The binder covered a largely helical surface of a putative transposase of the IS891/IS1136/IS1341 group from Polaromonas naphthalenivorans, where exposed tryptophans lay among arginines and glutamates. It was a 70-residue minibinder that met this surface with two helices and the loop between them.

Target sequence: MSTLRAYRFQLRCKPEQERALRRSAGCARWIWNQAISEQRWRYAAGEKYAGYAEMCKWLTTWRNAPETIWLSEAPIPPQQQALKRLHEAYQRFFAKAGGYPSFKRHGEEPGLRFPAAAHFQIDQPNQRIKVMKLGWLRIKQSQGINGTPRTSR

Starting binder: MKKIVAKIFRKIEKILMRIFFRIFHRRFRRRSGRKYPDEEDIDEFQRFYLKLRKYLRKIFRIFLRWIKKQ

Folding the sequences together gives this model.
């Protein structure tokens, strides 16, 4: 029954690490906005809504295309999470429980989300966390940690 | 008919994306010297590109409406 909880940390980053985190946030925001643009185009062309699985295929295409290969320099999990959140936003819109998803602007996506424990390792005694493609990042706890996150295996 | 017109507009959009990617990548590299864009570059590029896609979508809808009246 008991499960791992989401943890929130304040990161203390070197300048190059901060740039990488900002790039990752920008990539996730790009994915969100680009997927909305694709859905609007599909609707104009008479095509059905593309679900989460289809949008993930778009993500794979974009990460491999020369025009957008820079997406591959950032971790994929925040990009996948952006599409999952977008899918949920569209589901709310279709159910008339929310408005049509809107484009996000610079700074509107404040954090990165890595939904699987395999994407990060926590070294609490040394106050650092390893995140895929970003390496070890120093952390500062703003609140006490209530549980132990699952370590990568 | 609508599928054919949609395919043509999608090809035009892809060509424009390649052109804007090359121009933008060259410009950002000259400004920053970095191989890949920063967060601000990404946002600037997309804002411009999404406006272009919106314009193409408007033209596409106008053209479809015109065909319908024929």
């Amino acid at each position: 029954m008991s499960t791992l909880r989401a943890y929130r940390f304040q990161l203390r980053c070197k300048p190059e690490q901060e740039r990488a985190l900002r790039r990752s946030a920008g990539c996730a925001r790009w994915i969100w906005n680009q997927a909305i643009s694709e859905q609007r185009w599909r609707y104009a062309a008479g095509e059905k809504y593309a679900g989460y699985a289809e949008m993930c295929k778009w993500l794979t295409t974009w990460r491999n295309a020369p025009e957008t290969i820079w997406l591959s320099e950032a971790p994929i999990p925040p990009q996948q999470q952006a599409l999952k959140r977008l899918h949920e936003a569209y589901q709310r819109f279709f159910a008339k429980a929310g408005g049509y998803p809107s484009f996000k602007r610079h700074g509107e996506e404040p954090g990165l989300r890595f939904p699987a424990a395999a994407h990060f390792q926590i070294d609490q005694p040394n106050q650092r966390i390893k995140v895929m493609k970003l390496g070890w990042l120093r952390i500062k706890q703003s609140q006490g940690i209530n549980g132990t996150p699952r370590t990568s295996r | 008919m609508k599928k054919i017109v949609a395919k043509i507009f999608r090809k035009i959009e892809k060509i424009l994306m390649r052109i804007f990617f090359r121009i933008f990548h060259r410009r950002f590299r000259r400004r920053s010297g970095r191989k890949y864009p920063d967060e601000e570059d990404i946002d600037e590029f997309q804002r411009f590109y999404l406006k272009l896609r919106k314009y193409l979508r408007k033209i596409f809808r106008i053209f479809l409406r015109w065909i319908k009246k024929q």

All structures and binding effects described here were predicted, and none was measured.

The binder's second helix ran along the target helix bearing Arg29, Trp30 and Trp41. Its loop lay over the target's Trp70, and its first helix reached the target's Glu67 and Trp41. Each candidate was built on, and compared with, the best design so far, here called the template.

## Candidate 1: K3E

In the K3E variant, predicted recognition of the target was intact. Neither lysine nor glutamate made a lasting contact from this position near the start of the first helix, which probably explains why reversing the charge mattered so little. The starting design remained the template.

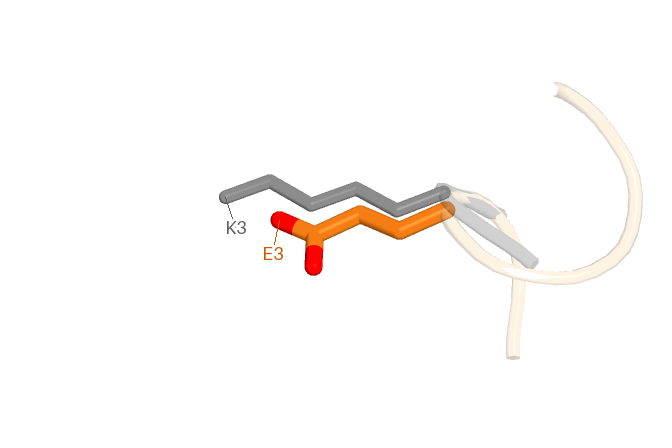
K3E, with the old side chain gray and the new one orange; target residues, blue in the close-ups, are too distant to appear here. Throughout, dashed lines are the polar contacts of just the one model drawn; the discussion ignores those that don't recur across predictions.

## Candidate 2: E39Q

In the E39Q variant, the modeled interaction with the target was weakened. Glu39, early in the binder's second helix, had formed a salt bridge with the target's Arg29 and rested against its Arg22 and His106. Glutamine only grazed Arg22, Gly26 and Arg29. Since the two side chains are nearly the same size, the missing negative charge was the likely cause. The replacement was dropped.

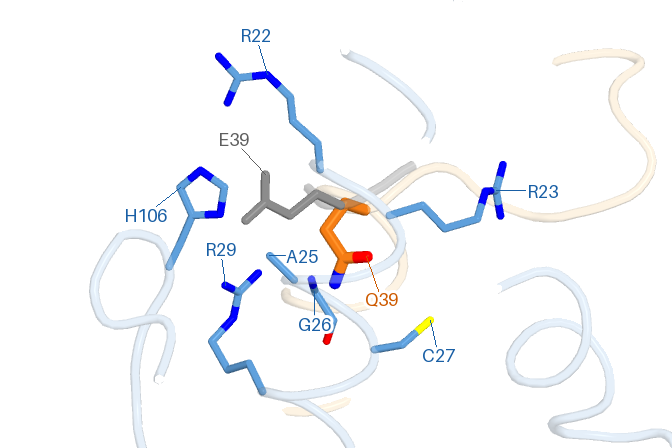
E39Q with target residues Arg22, Gly26, Arg29 and His106.

## Candidate 3: E39Y

When E39Y was modeled, the complex with the target was destabilized. Tyrosine lost the salt bridge and merely brushed the target's Arg22, Arg23 and Gly26, while the binder's Ile42 came away from Gly26. An aromatic ring can stack against arginine, but here it seemed no substitute for a carboxylate. Glu39 stayed.

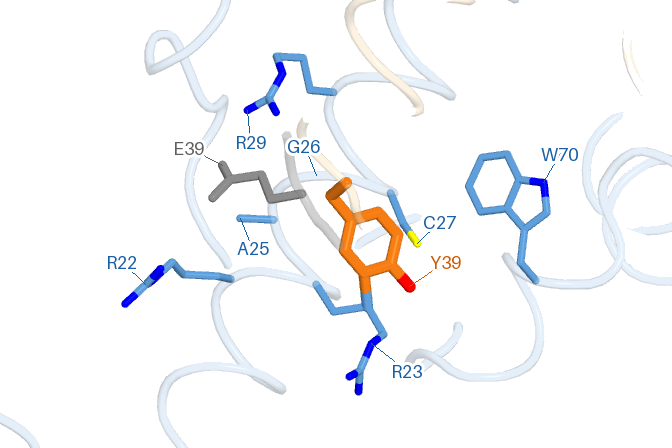
E39Y with target residues Arg22, Arg23, Gly26 and Arg29.

## Candidate 4: I42A

The predicted outcome of I42A was a loss of binding to the target. From the second helix, Ile42 had filled the space bounded by the target's Gly26, Trp30 and Trp70, whereas alanine reached only Trp70. The binder's Glu39 also lost its salt bridge to Arg29, and both Glu39 and Asp43 lost packing with the target's His106. The isoleucine, which was retained, apparently helped seat its polar neighbors as well as burying hydrophobic surface.

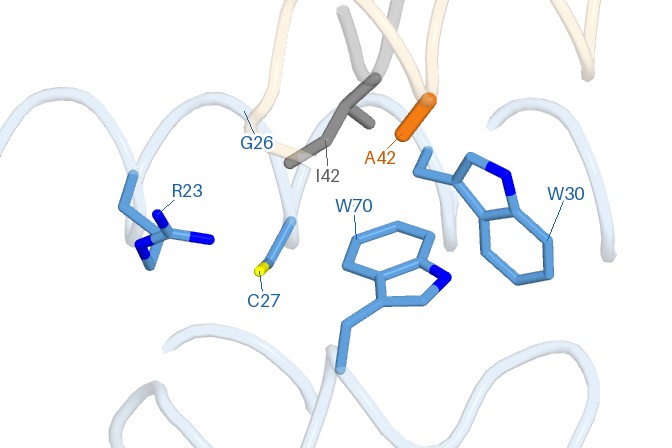
I42A with target residues Gly26, Trp30 and Trp70.

## Candidate 5: D43Q

With D43Q in this binder, predicted binding to the target went down. Asp43, one helical turn beyond Glu39, had made a salt bridge to the target's Arg29 and a hydrogen bond to its His106. Glutamine still lay against His106 but lost that hydrogen bond, and it offered Arg29 only a neutral one. This again suggested that the basic patch preferred an acidic partner, and the template was unchanged.

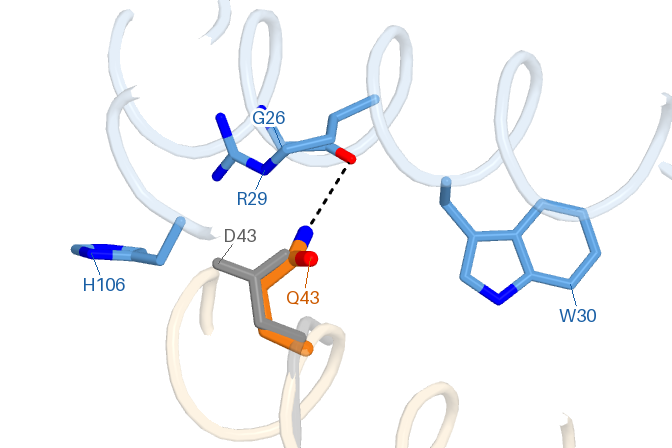
D43Q with target residues Arg29 and His106.

## Candidate 6: R34Q

Predicted binding after R34Q was on par with that of the template. Arg34 in the binder's loop had sat near the target's Arg19, and glutamine removed this pairing of like charges while only skimming Arg19 and Arg23. Any repulsion was probably mild at such a peripheral site. The replacement was not adopted.

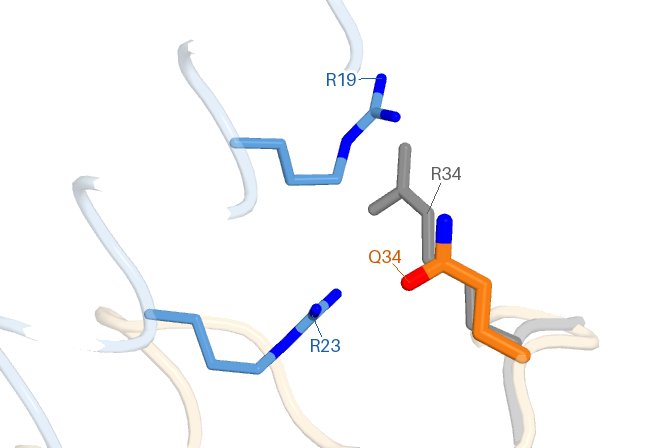
R34Q with target residues Arg19 and Arg23.

## Candidate 7: R18V and P37Y

In the variant with R18V and P37Y, predicted recognition of the target was poorer. Arg18 on the first helix had formed a salt bridge with the target's Glu67, which valine did not reach. In the loop, tyrosine kept Pro37's contact with the target's Trp70 but lost the backbone hydrogen bond to its Arg23, and the binder's Tyr36 slipped off Trp70. The lost ion pair, a reshaped loop or both could have been responsible, and neither replacement was kept.

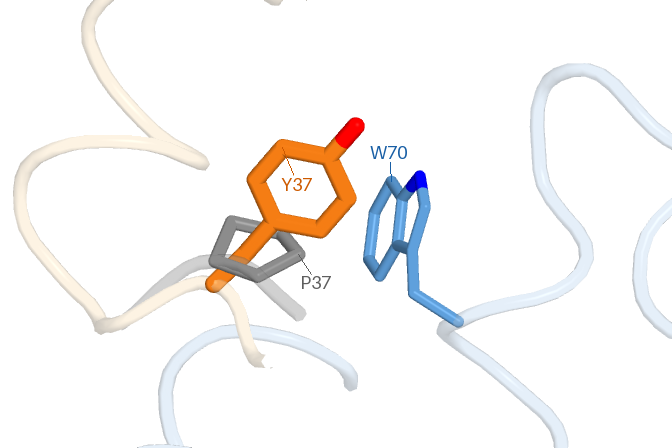
P37Y with target residue Trp70.

## Candidate 8: R61L

In the R61L variant, the modeled interaction with the target was preserved. Late in the second helix, Arg61 had hardly met the target's Ala44, and leucine settled against it. This small hydrophobic contact at the edge of the interface seemed to add too little to matter, so the template stood.

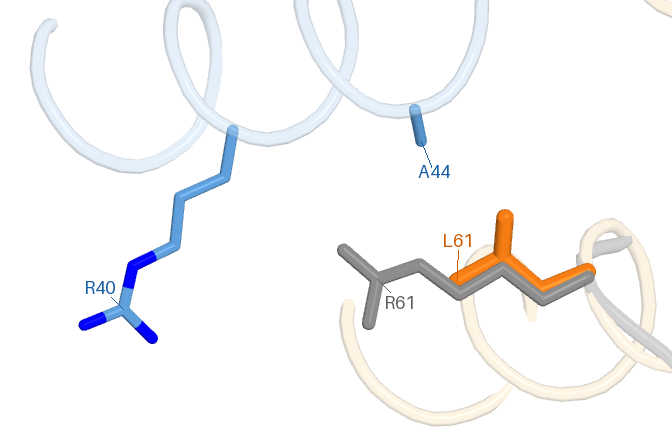
R61L with target residues Arg40 and Ala44.

## Candidate 9: L56S and L64A

When L56S and L64A were modeled together, the complex with the target was essentially unaffected. Both shortened side chains on the second helix. Serine gave up most of Leu56's contact with the target's Trp41, and alanine lost Leu64's faint touch on its Ala44. The binder's Ala6 and Arg53 gained packing against Trp41, which may have compensated. The pair was not carried forward.

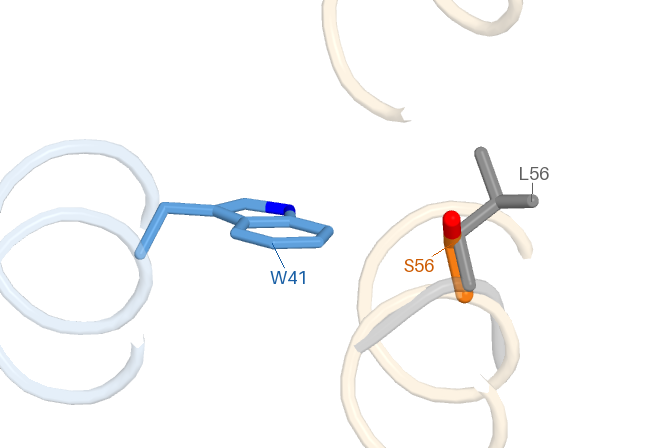
L56S with target residue Trp41.

## Candidate 10: E13N

The predicted outcome of E13N was a gain in binding to the target. Glu13 on the first helix had made no persistent contact, whereas asparagine lay against the target's Trp41. The binder's Arg53 also closed onto Trp41 and its Phe24 onto Trp70, although Arg10 lost a salt bridge to the target's Glu38 and Tyr36 left Trp70. A short, neutral amide is plausibly easier than a carboxylate to bury beside an indole ring. This candidate became the template.

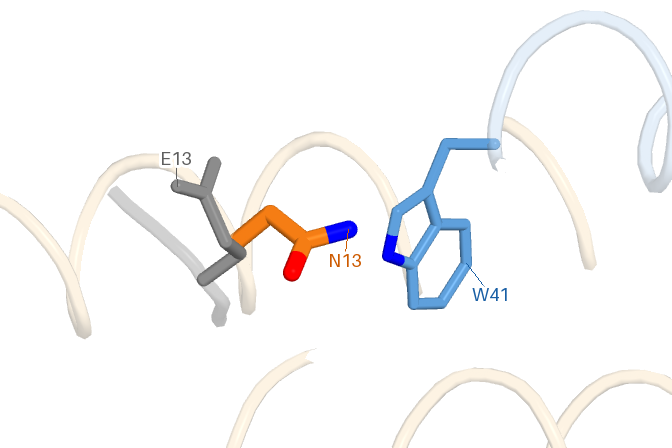
E13N with target residue Trp41.

## Candidate 11: Q46E and F60Y

With Q46E and F60Y in this binder, predicted binding to the target went down sharply. Gln46, midway along the second helix, had rested on the target's Trp30 and hydrogen-bonded to its backbone and to Asn33. Glutamate still bonded to both residues, but a carboxylate cannot donate a hydrogen bond to a backbone carbonyl and is costly to bury. Farther along, tyrosine kept Phe60's contact with the target's Trp41 but lost Ala44 and Ala45. The binder's Met17 and Phe24 also left Trp30 and Trp70, respectively. The effects of the replacements could not be separated, and both were discarded.

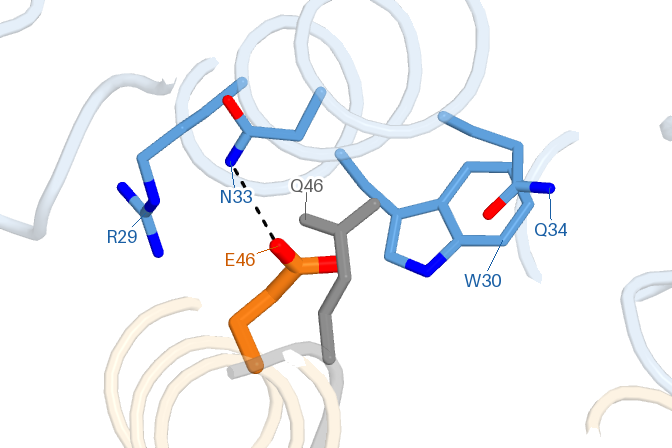
Q46E with target residues Arg29, Trp30, Asn33 and Gln34.

## Candidate 12: Q46R and R57M

Predicted binding after Q46R and R57M was far worse than that of the template. The binder could not be placed reliably, so its new contacts were unknown. Arginine at position 46 would bring a long, positive side chain into a snug site near the target's Arg29, while methionine would remove the like-charge pairing of the binder's Arg57 with the target's Arg40. Chemistry made position 46 the stronger suspect, but this candidate could not settle the question. The template was retained.

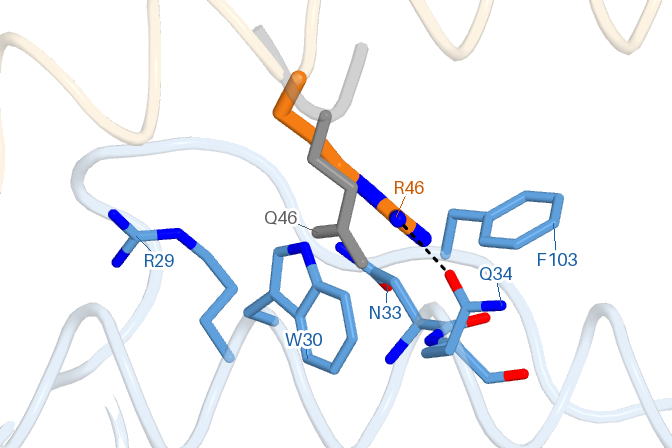
Q46R with target residues Arg29, Trp30, Asn33, Gln34 and Phe103.

## Candidate 13: Y49L

In the Y49L variant, predicted recognition of the target was poorer. Tyr49 on the second helix had only brushed the target's Gln34, and leucine was similarly marginal against Trp30 and Gln34, so the direct contacts did not explain the result. Elsewhere, the binder's Phe21, Phe24 and Arg53 lost packing against the target's tryptophans, while Tyr36 and Phe45 gained it. The tyrosine may have helped position the helices, and it stayed.

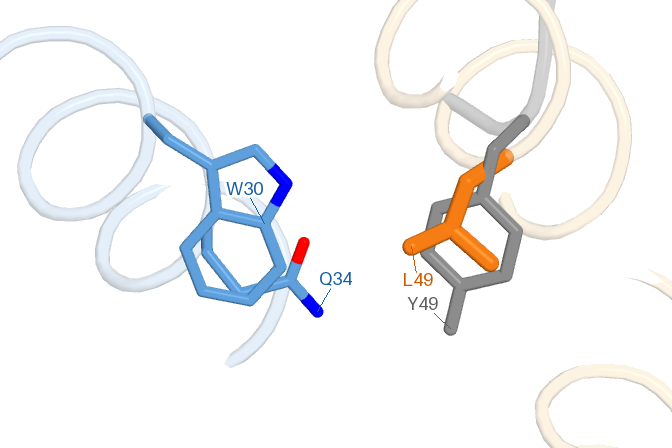
Y49L with target residues Trp30 and Gln34.

## Candidate 14: K2N and E39I

In the variant with K2N and E39I, the modeled interaction with the target was weakened. Position 2 of the binder stayed clear of the target with either side chain. Glu39 in this template formed salt bridges with the target's Arg22 and Arg29; isoleucine lay against Arg22 and Gly26 but could supply neither bridge. Given the glutamine and tyrosine results, loss of the acid was the likeliest explanation. Neither replacement was kept.

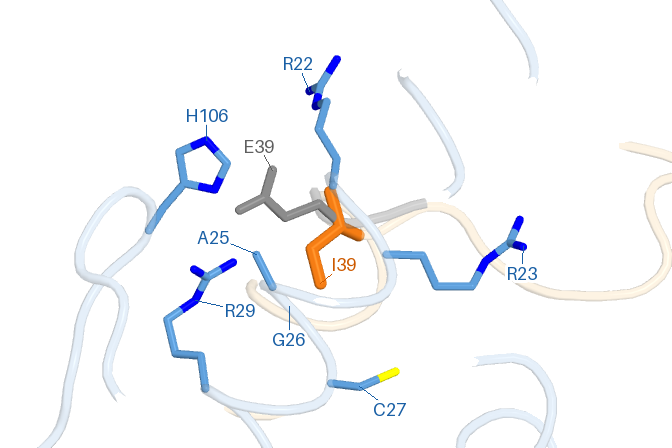
E39I with target residues Arg22, Gly26, Arg29 and His106.

## Candidate 15: R57M and L64V

When R57M and L64V were modeled together, the complex with the target was largely unaffected. Methionine reproduced Arg57's packing against the target's Arg40, Trp41 and Ala44 without the positive charge, and valine lost only a slight contact with Ala44. The template stood, but the tolerance of R57M here pointed toward Q46R as the main cause of the large loss in candidate 12.

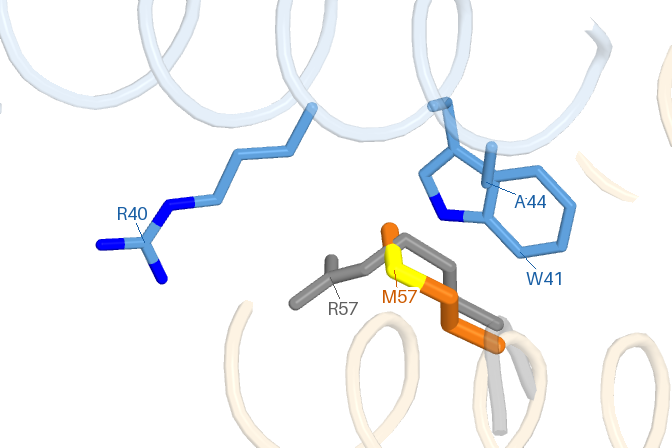
R57M with target residues Arg40, Trp41 and Ala44.

## Candidate 16: Y36S

The predicted outcome of Y36S was no real change in binding to the target. Tyr36 in the binder's loop had lain against the target's Arg23 and Glu73 and hydrogen-bonded to the latter. Serine lost the packing but kept a hydrogen bond to Glu73, suggesting that the ring was dispensable. The replacement was not taken up.

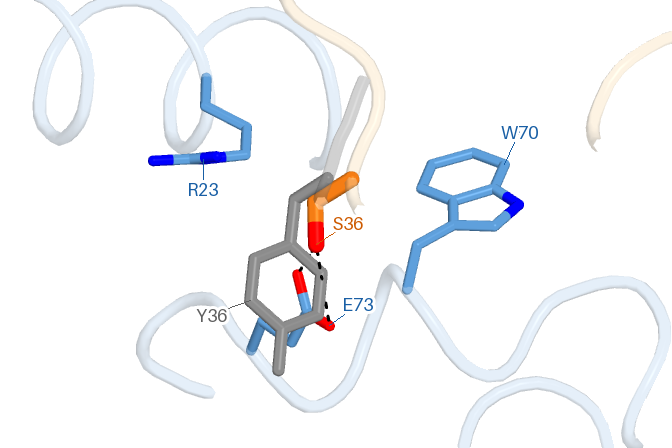
Y36S with target residues Arg23, Trp70 and Glu73.

## Candidate 17: H25L and R53Q

With H25L and R53Q in this binder, predicted binding to the target went up. His25 on the first helix had made no stable contact, whereas leucine presented a hydrophobic surface to the target's Trp70, which the binder's Phe24 vacated. On the second helix, glutamine gave up Arg53's bonds to the target's Ser37 and Glu38 but still lay against Trp41 and hydrogen-bonded to it. The binder's Arg10 regained its salt bridge to Glu38 and its contact with Trp41, perhaps offsetting that loss. Neither replacement was tested alone, so the gain belonged to the pair, and both entered the template.

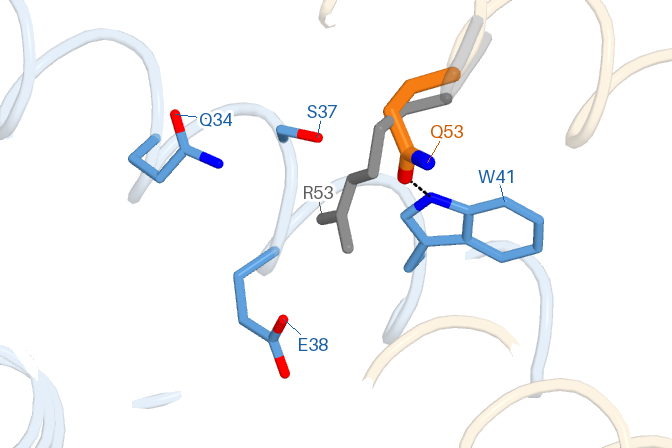
R53Q with target residues Ser37, Glu38 and Trp41.

## Candidate 18: F21N and R57W

Predicted binding after F21N and R57W was on par with that of the template. On the first helix, asparagine kept Phe21's contacts with the target's Glu67 and Thr68 but lost Trp30. Tryptophan at position 57 lay against the target's Arg40 and Trp41, added Ala44 and removed the like-charge pairing. The replacements may have offset each other, or each may have mattered little. Neither was adopted.

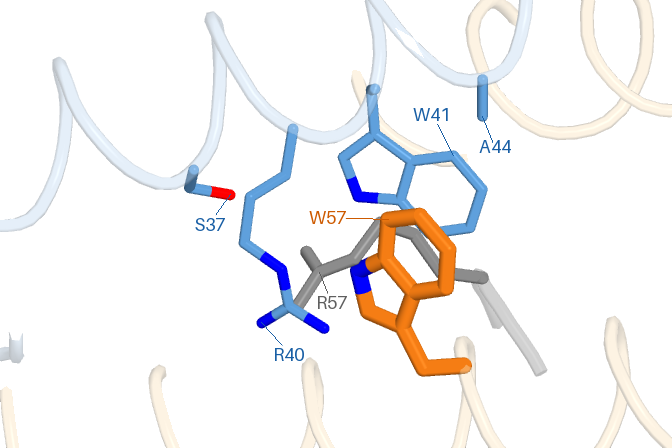
R57W with target residues Arg40, Trp41 and Ala44.

## The resulting design

The best design was candidate 17, carrying E13N, H25L and R53Q. Its predicted binding was far better than that of the starting binder, and its interface was modeled with confidence.

Final binder: MKKIVAKIFRKINKILMRIFFRIFLRRFRRRSGRKYPDEEDIDEFQRFYLKLQKYLRKIFRIFLRWIKKQ

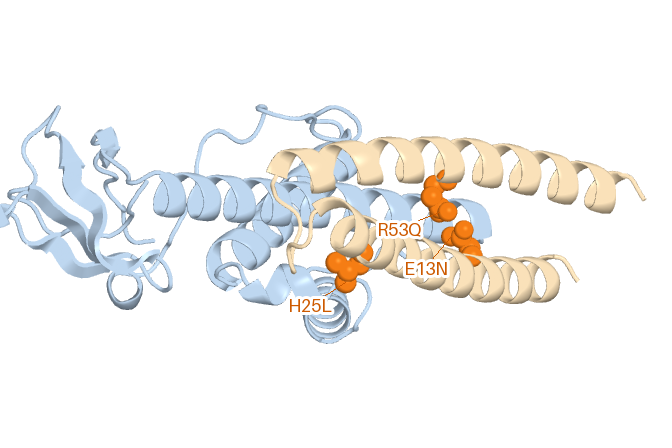
The whole final complex, with the target pale blue, the binder pale orange and the side chains that differ from the start as orange spheres.

## What this target wanted

The predictions favored acids at binder positions 39 and 43, facing the target's Arg22, Arg29 and His106, and a substantial hydrophobic side chain at 42, between its Trp30 and Trp70. They also favored retaining glutamine at 46, although its replacements were tested only in pairs, and tyrosine at 49, for less evident reasons.

The gains came with uncharged side chains against the target's tryptophans: Asn13 beside Trp41 and, as a pair, Leu25 on Trp70 and Gln53 on Trp41. The binder's Arg10, Arg18 and Arg22 complemented acidic target residues, including Glu38 and Glu67, though none was tested singly. Binder positions 3, 34, 36, 56, 57, 61 and 64 appeared tolerant of the replacements tried.

The predictions argued against neutralizing the acids at 39 and 43, shrinking Ile42 or replacing Tyr49 with leucine. They also counseled against changing Arg18 and Pro37 together and against a charge of either sign at position 46, which was present in both of the largest predicted losses.